# Mutating a minibinder against a bacterial recombinase family protein

The target is a bacterial recombinase family protein, possibly just one domain of it.

Target sequence: MGRRIALLHVGPRAPHRPLADHHELLARAGCLTPTDGTAVETAAVEMLRRHREAGLRRRDVEGAWAGLCRRAHRAGRDTVLSQPRFAEATEEQAALILDALAGFEVHLVLTTYADSAPVAGPLETWAPLLPAGRVHVRRLEEGAGSVDLAEQLAGVVLTVRRRRLERRNPVVTRLRRWVAPREQRDLLVAS

The binding site is mostly helical, combining nonpolar residues (M47, A66, A95, L96, A100, A102) with charged ones (R3, R49, R52, R58, E62, R70, D99). The binder has 65 residues.

Starting design: MDFFDFRYLFLEYLRKNGGGPSFREALKEFLGSPEFQKFIDRYGITPPEFIKMLKRYLKWREEDE

Structure prediction before any mutation:
């Protein structure tokens, strides 16, 4: 069994409702996501160095991101960590965010919205920090909400798992090429 | 915080085992220690990766001070 997947979602803006509202959808896809929205928001204040702006001291927010990552490590399952504000991170801040996820196979998901011009900034910051193929850009439709985000993130996890299965077992890949497409779809859905 | 305070882990190692002639030698000993091996086994972090992470963390702490 390979490393557990950590899907780190960043985006230019937050959905109106928190991703935690859809934790059961993600759980059916085999992923945990934090349900404590205060902890997730505190982690953004910490890692983006926004504590003074929030009227807080460093000690009031210190450890929030590490705590979330520690809970993810202890759970022993694939996890989805969504903090759209991390799109604002500097390269140094992004590197520190990723340091706390050491031990996972980390995948970044950057979301954009159909009503926005493509934005290169967050991608330029985050993409160099990860191996090729572990950065995913997903475009959400205008008016998309948190359920659409959850479905996109679950879809990325399924794609990553499929690719990992294909790498681990070349015989499975050869069988898929020789087997009818219908049977191949059934195998992928079952995994 | 305790989980990713790499400085604390290294500092506790120094306290228990005494200092070498230099920080660099003490760090080299720590990276070969059973304490660090547990960290590697749990998180898959190599010694060069740990040094990078430690440097980033120390810089991060200094910038807020």
């Amino acid at each position: 069994m390979g490393r557990r997947i950590a899907l780190l979602h960043v985006g230019p803006r937050a959905p109106h409702r928190p991703l935690a509202d859809h934790h059961e959808l993600l759980a059916r896809a085999g992923c945990l996501t934090p349900t404590d929205g205060t902890a997730v928001e505190t982690a953004a204040v910490e890692m983006l160095r926004r504590h003074r702006e929030a009227g807080l001291r460093r000690r009031d927010v210190e450890g929030a991101w590490a705590g979330l990552c520690r809970r993810a490590h202890r759970a022993g399952r694939d996890t989805v960590l969504s903090q759209p504000r991390f799109a604002e991170a500097t390269e140094e801040q992004a590197a520190l965010i990723l340091d706390a996820l050491a031990g996972f196979e980390v995948h970044l998901v950057l979301t954009t919205y159909a009503d926005s011009a493509p934005v290169a900034g967050p991608l330029e910051t985050w993409a160099p920090l990860l191996p090729a193929g572990r950065v995913h850009v997903r475009r959400l439709e205008e008016g998309a909400g948190s359920v659409d985000l959850a479905e996109q993130l679950a879809g990325v996890v399924l794609t990553v798992r499929r690719r990992r299965l294909e790498r681990r077992n070349p015989v499975v890949t050869r069988l898929r090429r020789w087997v009818a497409p219908r049977e191949q779809r059934d195998l992928l859905v079952a995994s | 915080m305790d989980f990713f305070d790499f400085r604390y882990l290294f500092l506790e190692y120094l306290r228990k085992n005494g200092g070498g002639p230099s920080f660099r030698e003490a760090l080299k000993e720590f990276l070969g220690s059973p304490e660090f091996q547990k960290f590697i086994d749990r998180y898959g972090i190599t010694p060069p990766e740990f040094i990078k992470m430690l440097k980033r963390y120390l810089k991060w702490r200094e910038e807020d001070e």

All structures and outcomes here are computed predictions, untested by experiment. Each variant is built on and compared with the baseline, the best design so far. Mutated positions always belong to the binder.

## F to E at position 4, R to E at position 61

What happens when both become acidic? F4, in the first helix, rests on target A66 and A100. R61, in the fourth, forms a salt bridge with target E62 near target R58.

The predicted effect is strongly negative, and no reliable binding pose emerges. Charge probably suits the alanine patch poorly, and E61 could repel E62.

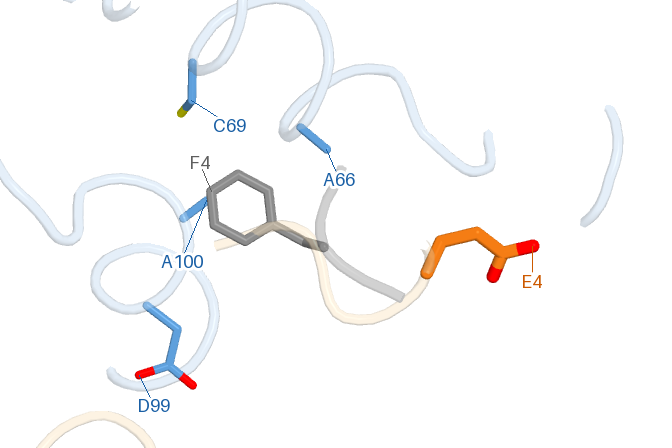
F to E at position 4, overlaid on the earlier pose near target A66 and A100, with the old side chain gray, the new orange and target residues blue. Each close-up shows one of several predicted models, with close polar atoms joined by dashes; the discussion ignores those that don't recur across predictions.

## F to Y at position 3, Y to F at position 43

Does moving a hydroxyl group matter? F3 has no stable contact, while loop residue Y43 grazes target H73, A102 and G103.

The pair is predicted to be advantageous and becomes the baseline. Y3 lies against target D99 and A102, F43 against G103, and binder F4 also reaches target R70. Closer packing may explain the gain.

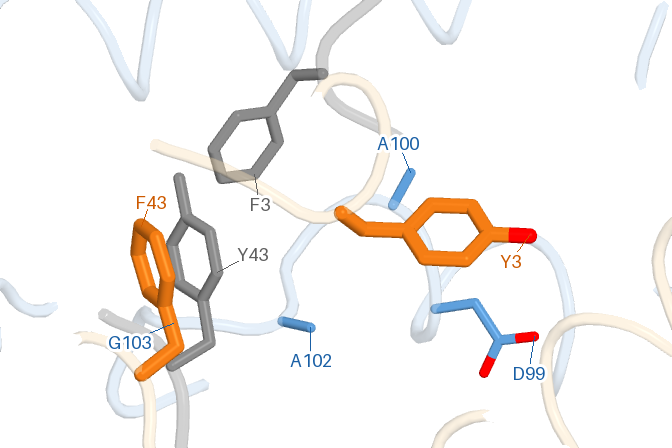
F to Y at position 3 and Y to F at position 43, near target D99, A102 and G103.

## L to R at position 11, G to K at position 18, S to F at position 33

Can residues outside the interface matter? Helical L11 and loop residues G18 and S33 have no lasting target contacts.

The predicted effect is strongly positive, and all three mutations are kept. The new residues also stay clear of the target, although binder F43 gains packing on target A102. Contacts hardly explain so large a change.

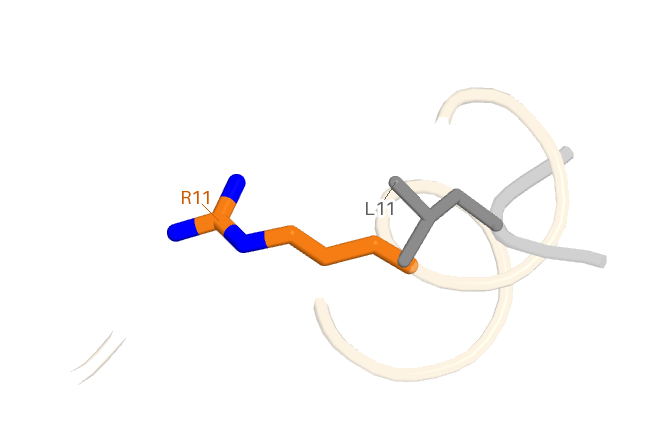
L to R at position 11, with no target residue close enough to draw.

## F to Y at position 4, R to L at position 61

How do an added hydroxyl and a lost charge fare? F4 covers target A66, C69, R70 and A100. R61 pairs with target E62 and makes a backbone hydrogen bond to R58.

This variant is predicted to be very damaging. Y4 keeps its packing and adds a hydrogen bond to the backbone of target A100, but L61 only brushes R58 and E62. Losing the arginine's bonds is a plausible cause, though the tyrosine may contribute.

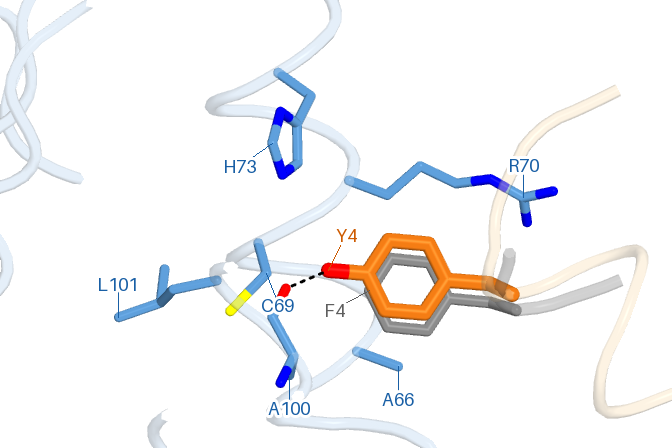
F to Y at position 4, beside target A66, C69, R70 and A100.

## D to E at position 5, E to K at position 65

What do a longer acid and a reversed terminal charge do? D5 forms a salt bridge with target R70, and E65 has no regular partner.

The mutations are predicted to be harmless but offer no gain, so the baseline stays. E5 merely grazes target R70, K65 grazes R58, and binder D64 gains a salt bridge with target R52. The D5 bridge appears dispensable.

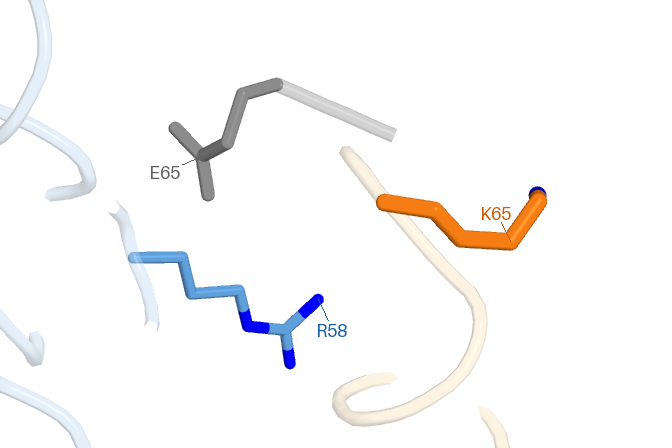
E to K at position 65, near target R58.

## W to R at position 60, R to L at position 61

What follows from replacing these helical neighbors? W60 sits against target E46, M47, R49 and L96, with a backbone hydrogen bond to R49. R61 bonds to target R58 and E62.

The prediction is a very harmful change, with no dependable pose. Arginine probably cannot replace tryptophan's broad nonpolar surface, but L61 was also in an earlier setback.

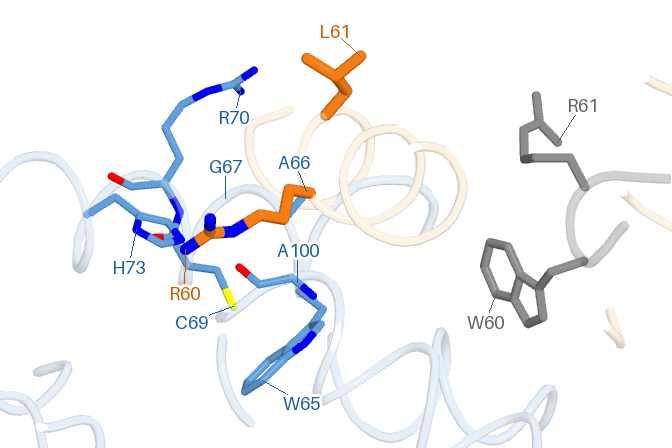
W to R at position 60 and R to L at position 61, overlaid on the earlier pose, with target residues including W65, A66 and R70.

## R to I at position 7, F to P at position 43, M to H at position 53

How does the interface respond to three scattered mutations? R7 skims target A66, F43 lies on A102 and G103, and M53, in the fourth helix, lies on D99 and A102.

The predicted effect is strongly negative. I7 still skims A66, P43 loses contact, and H53 hydrogen-bonds to D99 but leaves A102. The pose shifts, separating binder W60 from target E46. Lost packing around A102 may be responsible.

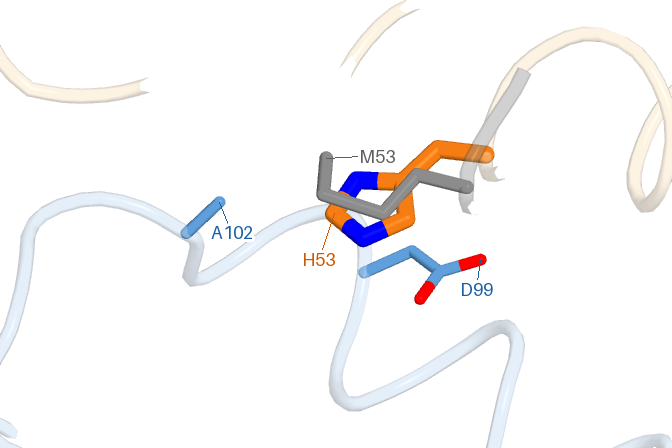
M to H at position 53, near target D99 and A102.

## R to H at position 7, E to M at position 65

Are these marginal residues replaceable? R7 only just reaches target A66, and E65 holds no steady contact.

Together the mutations are predicted to be highly damaging. H7 loses contact, M65 makes a backbone hydrogen bond to target R52, and binder M53 leaves target A102. These small changes do not clearly explain the loss.

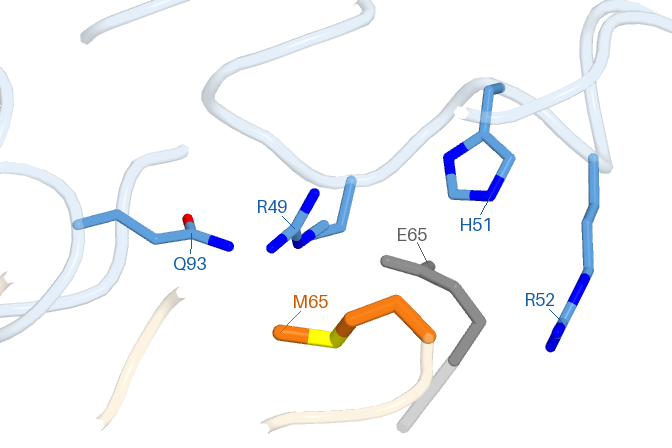
E to M at position 65, near target R49, H51 and R52.

## M to F at position 53, E to R at position 65

What do a ring and a terminal arginine bring? M53 contacts target D99 and A102, while E65 is unpaired.

The variant is predicted to be very harmful. F53 keeps the same partners, and R65 grazes target R52 and R58. The rigid ring may fit less well, or R65 may repel those arginines, although lysine was tolerated there.

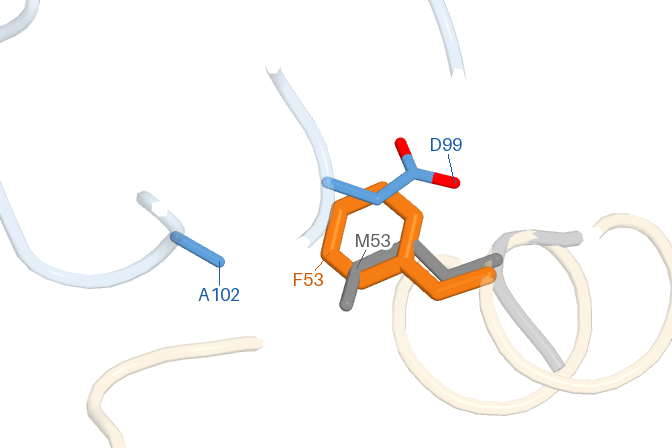
M to F at position 53, against target D99 and A102.

## F to V at position 4, E to M at position 65

How does a smaller nonpolar residue compare? F4 spans target A66, C69, R70 and A100, and E65 has no fixed partner.

The pair is predicted to be tolerated, leaving the baseline unchanged. V4 retains all but C69, so a ring seems optional. M65 touches target R49 and makes a backbone hydrogen bond to R52. Its acceptance here points toward H7 as the earlier problem.

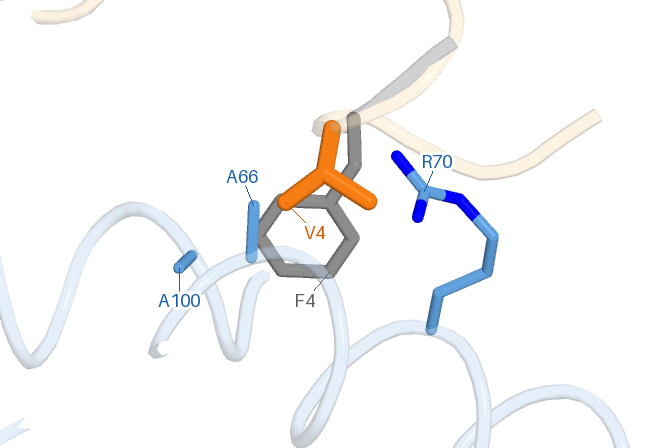
F to V at position 4, beside target A66, R70 and A100.

## D to M at position 2, R to L at position 56, K to E at position 59

What if these charges change together? D2 forms a salt bridge with target R70, and K59 with target E92. R56 bridges to target D99 and rests on A95.

A strongly negative effect is predicted, with no trustworthy pose. The combined loss of charge pairing is the likely cause, and E59 may also repel E92.

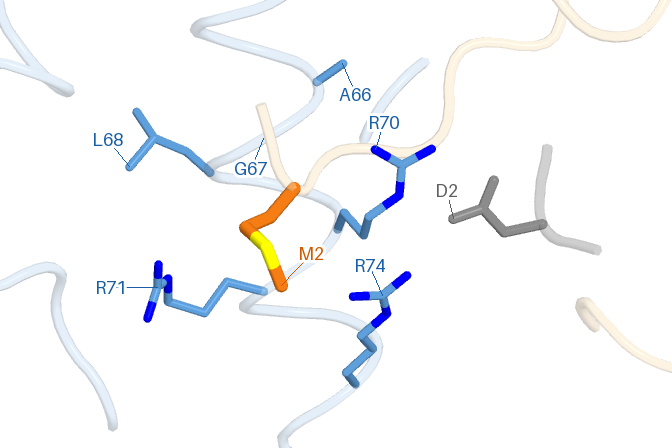
D to M at position 2, overlaid on the earlier pose near target R70, R71 and R74.

## R to E at position 7, R to Y at position 56

Can other side chains stand in for these arginines? R7 brushes target A66, and R56 engages target A95 and D99.

The mutations are predicted to be severely damaging, and the binder finds no convincing pose. Tyrosine cannot form the D99 salt bridge, but every variant replacing R7 has also fared badly, so either could be responsible.

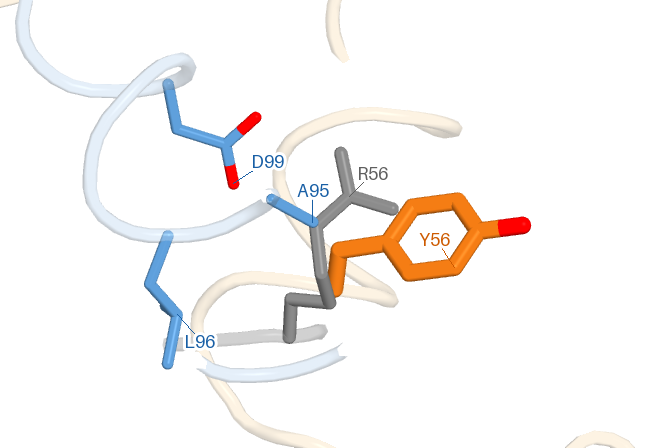
R to Y at position 56, overlaid on the earlier pose near target A95, L96 and D99.

## D to N at position 5, F to M at position 43

What happens without this charge and this ring? D5 pairs with target R70, and F43 covers target A102 and G103.

The predicted effect is neutral, and neither mutation is kept. N5 hydrogen-bonds to R70, while the M43 backbone hydrogen-bonds to that of G103. These bonds may make up for the lost contacts.

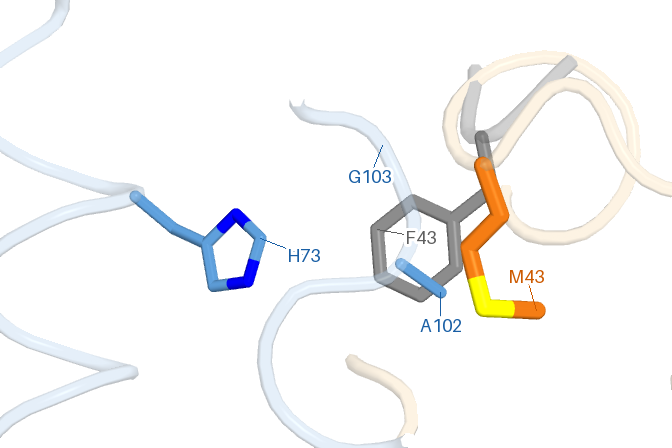
F to M at position 43, near target H73, A102 and G103.

## G to D at position 44, I to V at position 45

What does altering this loop do? Neither G44 nor I45 consistently touches the target in the baseline.

The variant is predicted to be helpful and becomes the baseline. D44 forms a salt bridge with target R3, and V45 grazes target A102. The bridge probably outweighs binder E49's new proximity to the like-charged target D99.

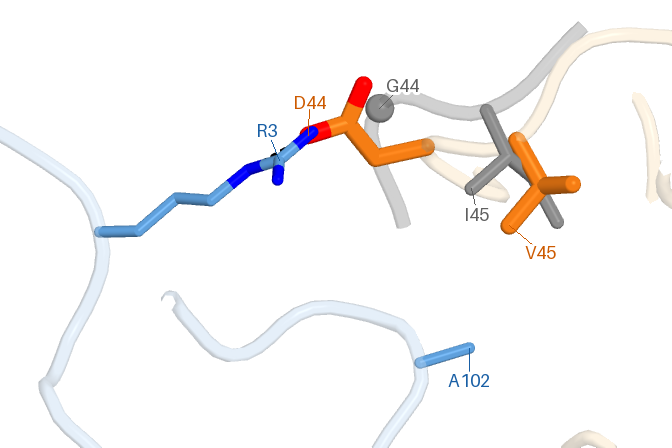
G to D at position 44 and I to V at position 45, near target R3 and A102.

## Y to F at position 3, D to Y at position 44, M to F at position 53

How does this aromatic combination fare? Y3 skims target D99, D44 pairs with target R3, and M53 rests on target D99 and A102.

The predicted effect is strongly negative, so the baseline stands. F3 loses contact, Y44 only brushes target R3 and G103, and F53 keeps its partners. The lost salt bridge may matter, as may F53, which featured in an earlier setback.

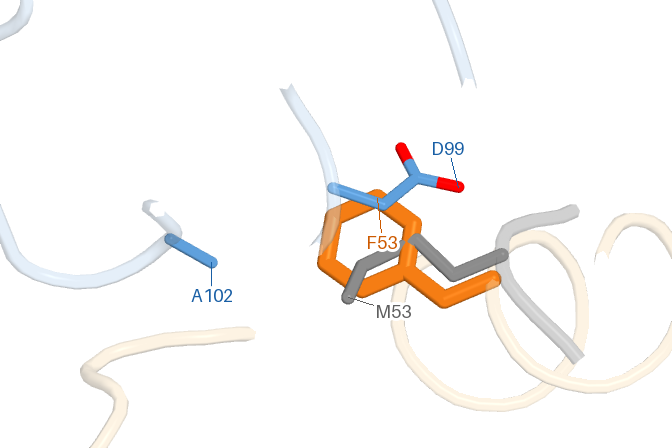
M to F at position 53, beside target D99 and A102.

## What this target wants from a binder

The best design carries Y3, R11, K18, F33, F43, D44 and V45. It is predicted to be far better than the start, with a confidently modelled interface.

Final design: MDYFDFRYLFREYLRKNKGGPSFREALKEFLGFPEFQKFIDRFDVTPPEFIKMLKRYLKWREEDE

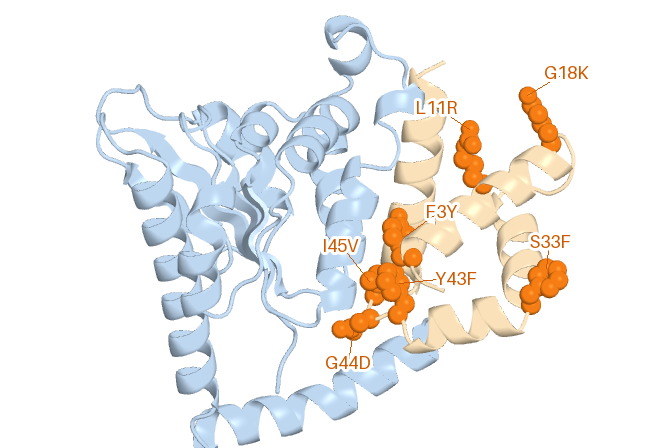
The final complex, with the target pale blue, the binder pale orange and side chains that differ from the start as orange spheres.

The predictions favor nonpolar contacts flanked by complementary charges. Binder W60 covers target M47 and L96, position 4 takes F or V against target A66 and A100, and M53 and F43 meet target A102, with M also tolerated at 43. Binder R56 and R61 pair with target D99 and E62, while acidic D2, D44 and D64 meet target R70 and R74, R3, and R52 and R58, respectively. Positions 5 and 65 are more permissive, and R11, K18 and F33 help as a group without direct contact.

The predictions disfavor charge at position 4, proline at 43, rings at 53, and replacing R7, R56, W60 or R61. Because mutations always came in groups, each single-position preference remains an inference.